# Minibinder variants against a Mesorhizobium cyclic nucleotide-binding domain-containing protein

Target sequence: MSDIEHFHAVRPSTLAEMNRRCHWFHLEDGDVLIPAGERVDRVFFLLEGELRFPVYTRTGKIVWLPSAHEGSLVNEVALSGDLLAVPYSIEAAGPCTIASIGNRAFLDIIKNDPEALQAIVQMLVERQHSFVEHIVELSTLSVRSRVHSELLRLCVESIDTDGSAMISPIPTHTDLANRIGTHREAVARELSYLQSVGIVLRRAKELVVPDVSRLTDLLSKSDD

Starting binder, 63 residues: MKFKSFKEMLEYVQNNPDLTLFEDFEVLLAAFEYFKENGKNGIMDDIKYILEMFQIFFERYVL

Structure prediction before any mutation:
Amino acid sequence: MSDIEHFHAVRPSTLAEMNRRCHWFHLEDGDVLIPAGERVDRVFFLLEGELRFPVYTRTGKIVWLPSAHEGSLVNEVALSGDLLAVPYSIEAAGPCTIASIGNRAFLDIIKNDPEALQAIVQMLVERQHSFVEHIVELSTLSVRSRVHSELLRLCVESIDTDGSAMISPIPTHTDLANRIGTHREAVARELSYLQSVGIVLRRAKELVVPDVSRLTDLLSKSDD
Amino acid sequence: MKFKSFKEMLEYVQNNPDLTLFEDFEVLLAAFEYFKENGKNGIMDDIKYILEMFQIFFERYVL
Repeated sequence: MSDIEHFHAVRPSTLAEMNRRCHWFHLEDGDVLIPAGERVDRVFFLLEGELRFPVYTRTGKIVWLPSAHEGSLVNEVALSGDLLAVPYSIEAAGPCTIASIGNRAFLDIIKNDPEALQAIVQMLVERQHSFVEHIVELSTLSVRSRVHSELLRLCVESIDTDGSAMISPIPTHTDLANRIGTHREAVARELSYLQSVGIVLRRAKELVVPDVSRLTDLLSKSDD
Repeated sequence: MKFKSFKEMLEYVQNNPDLTLFEDFEVLLAAFEYFKENGKNGIMDDIKYILEMFQIFFERYVL
């Protein structure tokens, strides 16, 4: 539990109580934690792995909202007390280790720990900003620009001091298409172009971006 | 745009149903800046206010 994002200043007594009340379990790739629209009165902590948030658009196409990574809390709508539901599923993107706790128990635990409350609010604001930014991009950017923006997002935590980055594991063209709300063929076409000009390089286990600023330059120019 | 609380942000969004996508997004950006300045003064109801703002955004632009 101390590995939860923003929990570095949470009281040891708060962490101990969370550890005592949580139930741990494992998910395999493709397992559904919570189907879209289902109301669950528990919150979940992603201890290992990745969770994705598929939503079906009005046209029936699937879009993946930005994933949750290790250290994330998910199903945060359970904390509202009104049993809100979200239109997206919560699903495992590979093997996951999850800790779960009842929403009321969790609220009672953090009620008197200002650092835990601050951490939860920070996680909520960051998650919501990430989802909204993604939706704004779907509404305003060309498919090509959405490919560039998604590649840049995937680079962000691996940018080296020389301006290079690596994307690993290599996303499939279908995965990228789902993330940006387009067809696999459009993604394939743009990635082929980016490879042809040296902006991305495909290796056996990773996609290398030798100079991330070239991606940001493409986004700036496409606003014309 | 500046707000004095997450409650005020929620009320603004609720009371302005004709906000554009960018105007709604600007409220959520303001929430991030408000938190950076005031996060240690948070209250338990802030969780509810933040979640309700997000639900309104989903209803307007995703659902």

The site on this Mesorhizobium protein follows a target helix from Leu117 to Val136, where aliphatic side chains lie among polar ones such as Gln118, Gln128 and His129. Target residues Glu76 to Ser80, Pro87 and Tyr88 extend the surface. The three-helix binder covers it mainly with helices 2 and 3.

All structures and outcomes here are model predictions, untested by experiment. Each variant edits the incumbent, the best binder so far, and is compared with it.

## Around target Leu117 to His129

Once Ile43→Val is in the sequence, predicted affinity is about unchanged. This loop isoleucine only grazes target Leu117, and the shorter valine has no steady contact, so there seems little to lose. The starting design remains the incumbent.

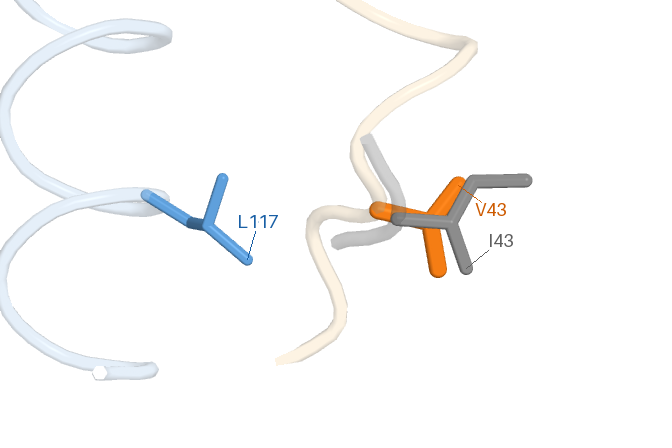
Ile43→Val beside target Leu117, with the old side chain gray, the new one orange and the target blue. Here and below, any dashes link polar atoms that lie close in one sampled model; the text follows the consensus of the predictions, so the two can differ.

When it comes to Phe35→Ile + Glu52→His, predicted binding gets worse. Phe35 in helix 2 rests against target Gln118, Val121 and Gln122, while Glu52 in helix 3 sits near the like charge of target Asp82. Easing that repulsion might help and losing the ring might hurt, but the variant cannot be placed reliably and the effects are not separable.

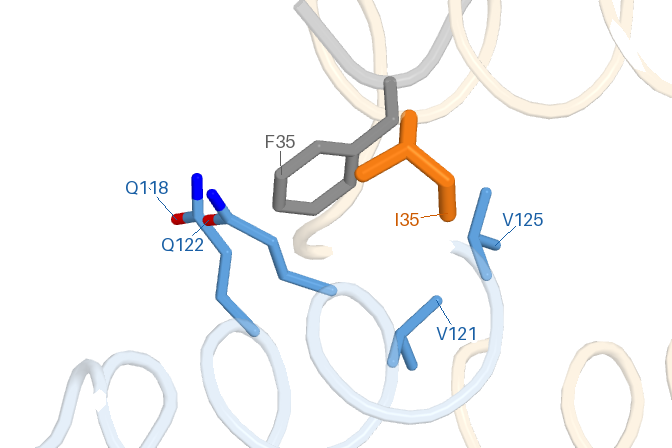
Phe35→Ile with target Gln118, Val121, Gln122 and Val125.

For the binder carrying Ile47→Tyr, modelled association is disfavored relative to the incumbent. Ile47 in helix 3 nestles among target Leu79, Leu117, Ile120 and Leu124. No dependable pose emerges for the variant, plausibly because a large ring with a hydroxyl fits this aliphatic pocket poorly.

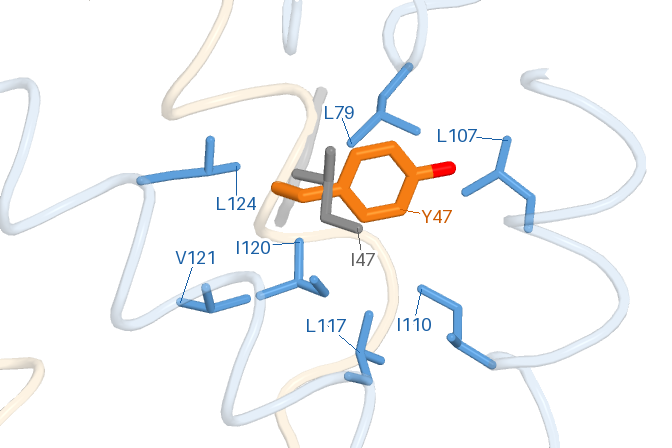
Ile47→Tyr among target residues including Leu79, Leu117, Ile120 and Leu124.

Bearing Phe32→Arg, the binder is predicted to bind far more strongly. Phe32 in helix 2 contacts target Val125. Arginine keeps that contact and also lies against target His129, hydrogen bonding to it. Its hydrocarbon stem and polar tip seem to suit this border between nonpolar and polar surface. Elsewhere, binder Leu28 gains target Gln128, while binder Phe54 leaves target Val132 and binder Leu63 loses its backbone hydrogen bond to target Arg58. This variant becomes the incumbent.

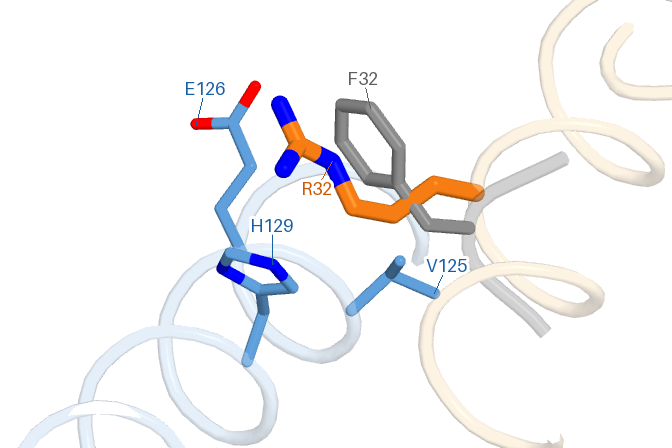
Phe32→Arg with target Val125, Glu126 and His129.

In the presence of Gly39→Pro, modelled binding appears diminished. Glycine, in the loop between helices 2 and 3, only brushes target Gln118, whereas proline's backbone hydrogen bonds to it. However, binder Phe25, Met44 and Ile47 lose target His129, Ile110 and Leu117, respectively. A stiffer loop may shift the flanking helices.

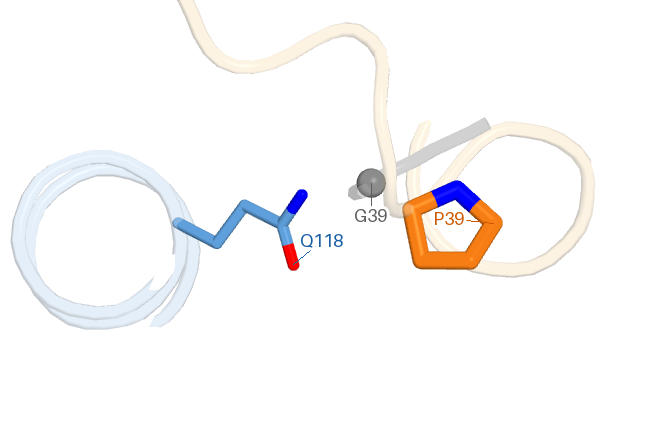
Gly39→Pro beside target Gln118.

## The nonpolar face and its edges

Once Arg32→Phe + Leu51→Val is in place, expected affinity is lower. Position 32 keeps target Val125 but gives up His129. Leu51 in helix 3 touches target Glu76, Val77, Leu79, Ser80 and Leu124, and valine falls short of Leu79 and Leu124. Undoing a favorable edit probably contributes, so valine's own cost is unknown.

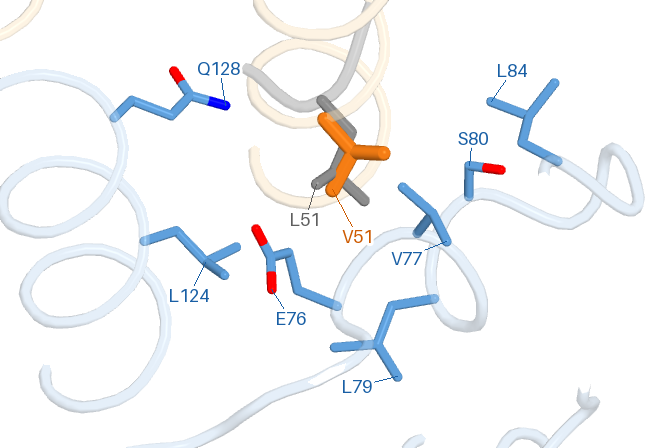
Leu51→Val with target residues including Glu76, Val77, Leu79, Ser80 and Leu124.

With Phe35→Glu, predicted binding gets far worse. The ring that covers target Gln118, Val121 and Gln122 gives way to a carboxylate, and the bound arrangement becomes uncertain. Burying a charge against valine is likely costly.

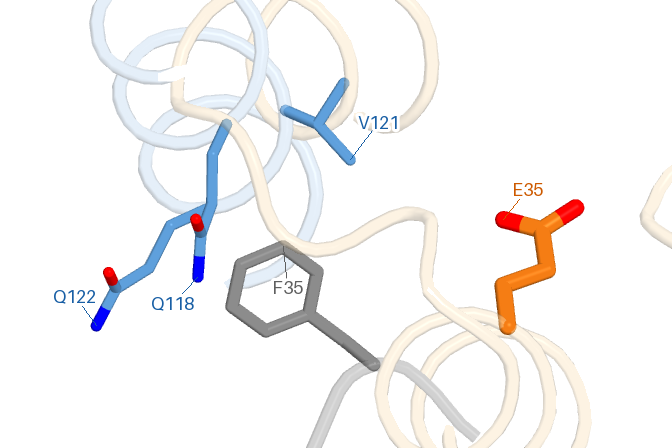
Phe35→Glu laid onto the incumbent's pose, with target Gln118, Val121 and Gln122.

For the binder carrying Phe6→His, computed association is strongly disfavored. Phe6 reaches from helix 1 to target Val121 and Val125, and the variant has no reliable placement. Histidine is aromatic too, but more polar, and valine side chains offer it no hydrogen bonds, which may explain the loss.

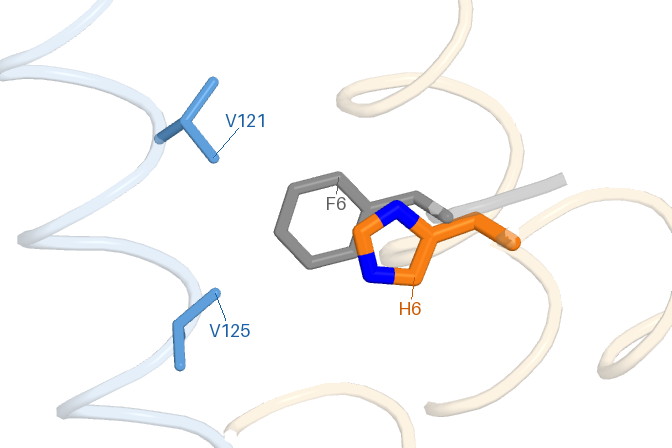
Phe6→His with target Val121 and Val125.

Bearing Met44→Leu, the binder is predicted to bind about as strongly as the incumbent. Met44, at the start of helix 3, spans target Leu107, Ile110, Lys111 and Leu117. Leucine retains only Ile110 and Lys111, while binder Leu29 gains target His129, perhaps in compensation. Methionine stays.

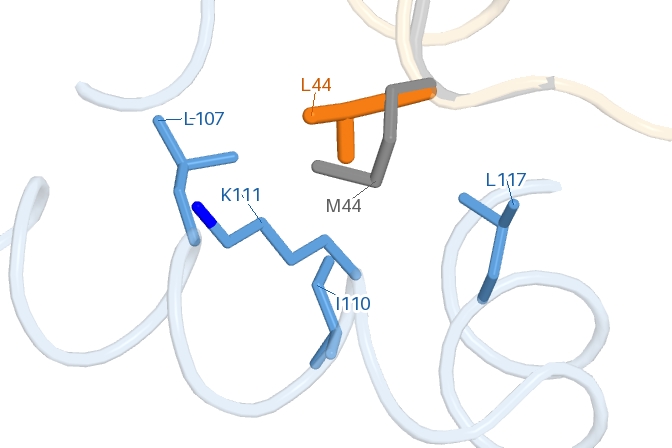
Met44→Leu with target Leu107, Ile110, Lys111 and Leu117.

In the presence of Gly39→Val + Met44→Leu, modelled binding appears greatly diminished. Valine settles against target Gln118, but Leu44 now touches only target Leu117, and binder Ile47 and Phe58 lose target Leu117 and Phe131, respectively. Since Met44→Leu alone is neutral, valine is implicated, at least in this pairing. Its branching may strain the loop.

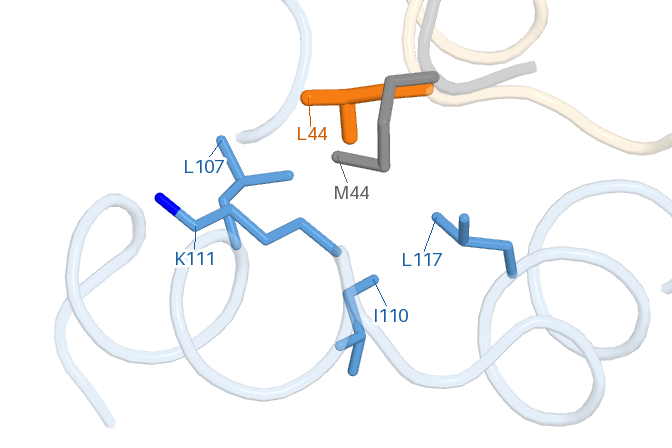
Met44→Leu in the paired variant, with target Leu107, Ile110, Lys111 and Leu117.

Once Leu51→Glu + Phe57→Lys is in helix 3, predicted affinity is far lower. Leu51 normally fills the target patch around Glu76, Val77 and Leu124, and Phe57 lies on target Gln128 and Val132. The variant yields no trustworthy pose. Both edits put charge where hydrocarbon packs, and either could be responsible.

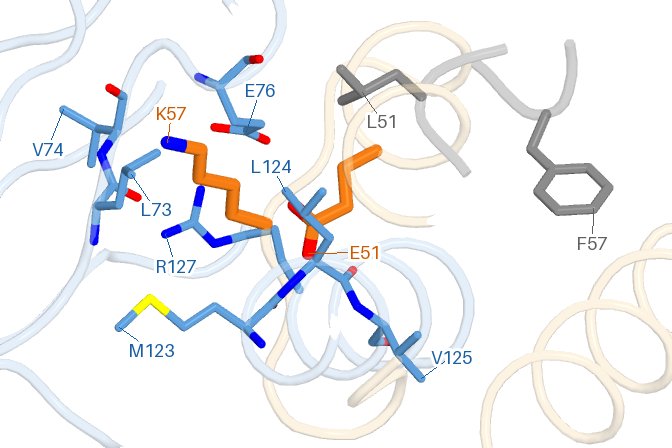
Leu51→Glu + Phe57→Lys laid onto the incumbent's pose, with target residues including Glu76, Leu124 and Arg127.

When it comes to Phe54→Ile + Gln55→Glu, also in helix 3, computed binding gets worse. Position 54 keeps target Gln128 but loses Phe131. Gln55 skims target Leu84 and Ala85, and glutamate skims only Leu84. Binder Ile50 also loses its backbone hydrogen bond to target Gln128. Neither edit can be singled out.

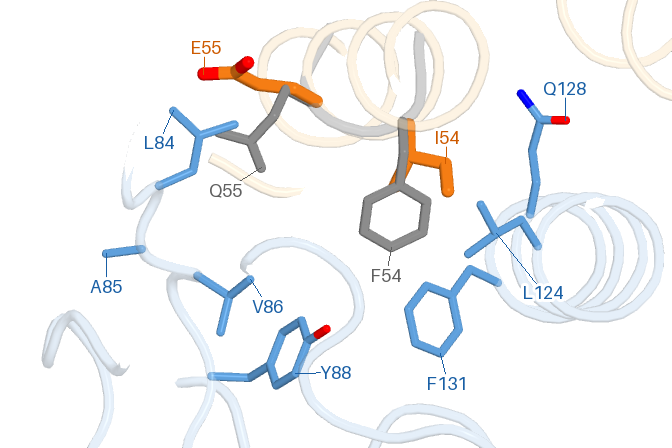
Phe54→Ile + Gln55→Glu with target residues including Leu84, Ala85, Gln128 and Phe131.

## The connecting loop and its flanking helices

For the binder carrying Phe35→Lys + Gly39→Thr, modelled association is strongly disfavored. The edits remove the ring on target Gln118, Val121 and Gln122 and put a branched residue in the loop near Gln118. Either could hurt, but the pose is too uncertain to show new contacts.

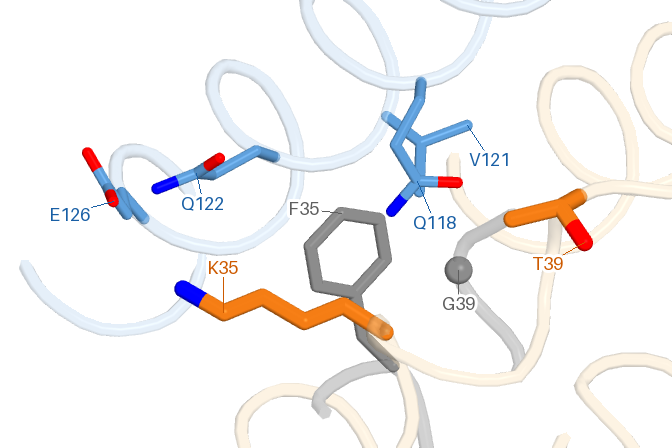
Phe35→Lys + Gly39→Thr with target Gln118, Val121, Gln122 and Glu126.

Bearing Gly42→Leu, the binder is predicted to bind more strongly. The loop glycine hardly reaches target Leu117, whereas leucine covers target Leu117, Gln118 and Val121. Binder Ile50 also gains target Val121. The added side chain probably buries nonpolar surface that glycine leaves open. Leu42 joins Arg32 in the incumbent.

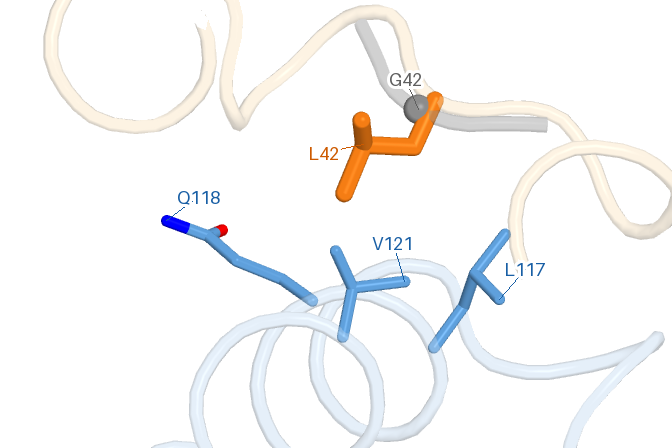
Gly42→Leu with target Leu117, Gln118 and Val121.

In the presence of Leu51→Phe, computed binding appears sharply diminished. The ring keeps target Glu76, Val77 and Leu124 but loses Leu79 and Ser80, and binder Ile47 parts from target Ile120. New contacts, including a salt bridge from binder Lys48 to target Asp82, do not compensate. Shape seems to matter here as well as hydrophobicity.

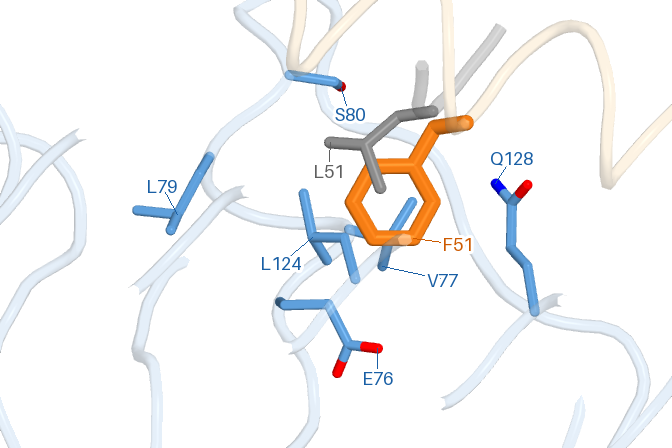
Leu51→Phe with target Glu76, Val77, Leu79, Ser80, Leu124 and Gln128.

Once Phe35→Tyr is in the sequence, expected affinity is about the same. Tyrosine keeps target Val121 and Gln122, trades Gln118 for Val125, and hydrogen bonds to target Glu126. The ring seems sufficient, with the new bond perhaps only replacing bonds to water. Phenylalanine stays.

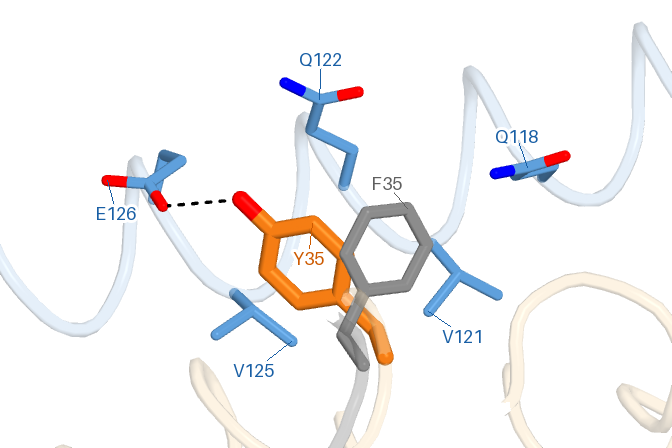
Phe35→Tyr with target Gln118, Val121, Gln122, Val125 and Glu126.

## Around target Gln128, His129 and Val132

With Leu28→Ser + Gly39→Pro, predicted binding gets better. Leu28 in helix 2 contacts target Val132, and serine keeps this while adding packing and a hydrogen bond to target His129. Proline again makes a backbone hydrogen bond to target Gln118, and binder Leu21 and Leu29 gain target Ile135 and His129, respectively. Proline's earlier loss suggests that serine helps, but the loop now holds Leu42, so the credit is unresolved. Both edits are carried forward.

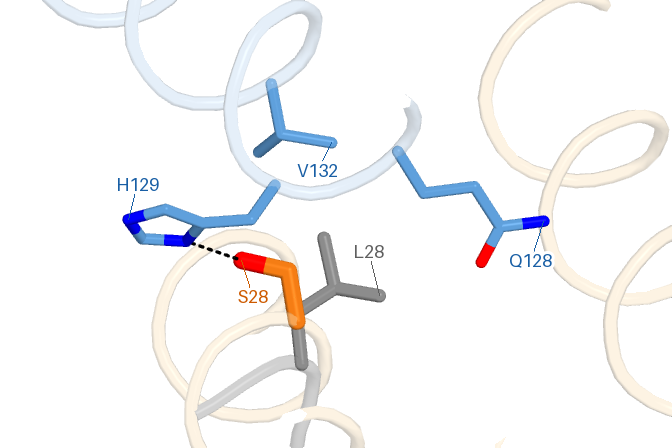
Leu28→Ser with target Gln128, His129 and Val132.

For the binder carrying Asp24→Tyr + Phe54→Ile, modelled association is favored over the incumbent. Asp24 in helix 2 scarcely meets target Val132, while tyrosine lies against it and hydrogen bonds to target Gln128. Ile54 again keeps target Gln128 and loses Phe131, which binder Phe57 now picks up. Tyrosine may drive the gain, or the smaller isoleucine may make room for it, but neither is tried alone. Both are kept.

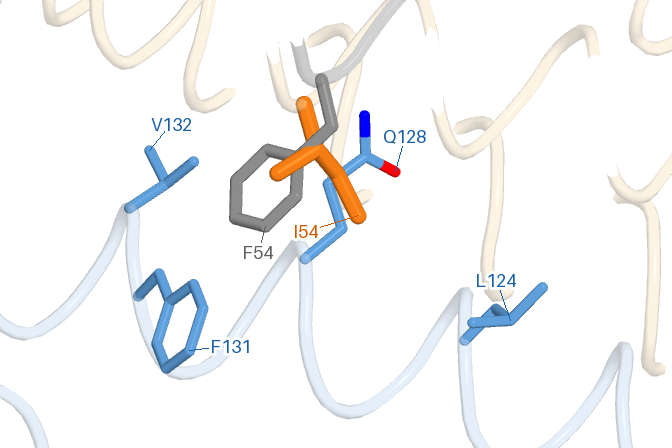
Phe54→Ile with target Leu124, Gln128, Phe131 and Val132.

## The whole interface

The best design carries Asp24→Tyr + Leu28→Ser + Phe32→Arg + Gly39→Pro + Gly42→Leu + Phe54→Ile. It is predicted to bind far better than the start, with a confidently modelled interface.

Its sequence: MKFKSFKEMLEYVQNNPDLTLFEYFEVSLAAREYFKENPKNLIMDDIKYILEMIQIFFERYVL

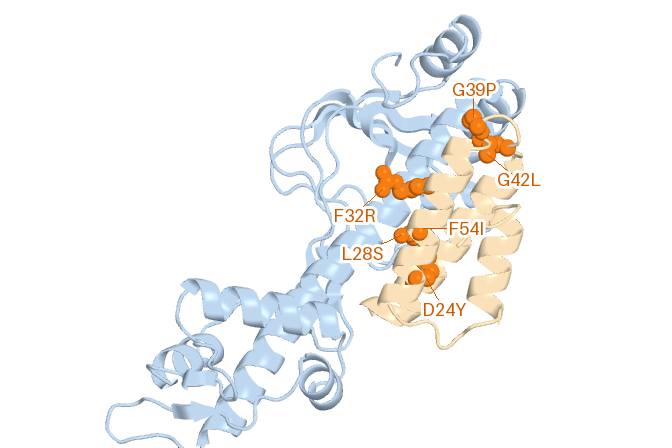
The final complex, with the target pale blue, the binder pale orange and side chains that differ from the start as orange spheres.

The predictions favor a closely fitted nonpolar core. On the binder, that means phenylalanine at 6 and phenylalanine or tyrosine at 35 around target Val121, leucine at 42, methionine or leucine at 44, and aliphatic Ile47 and Leu51 beside target Leu79. Binder Leu21, Phe22, Phe25 and Phe58 extend the packing, though no variant tests them.

Near target Gln128 and His129, they favor side chains that both pack and hydrogen bond. Binder Arg32 has the clearest support, while Tyr24 and Ser28 are supported only alongside Ile54 and Pro39, respectively.

They disfavor charged or markedly more polar replacements in the core, and bulky rings at binder positions 47 and 51. Position 39 calls for caution: variants with valine or threonine there fare far worse, and proline's outcome depends on the accompanying edits.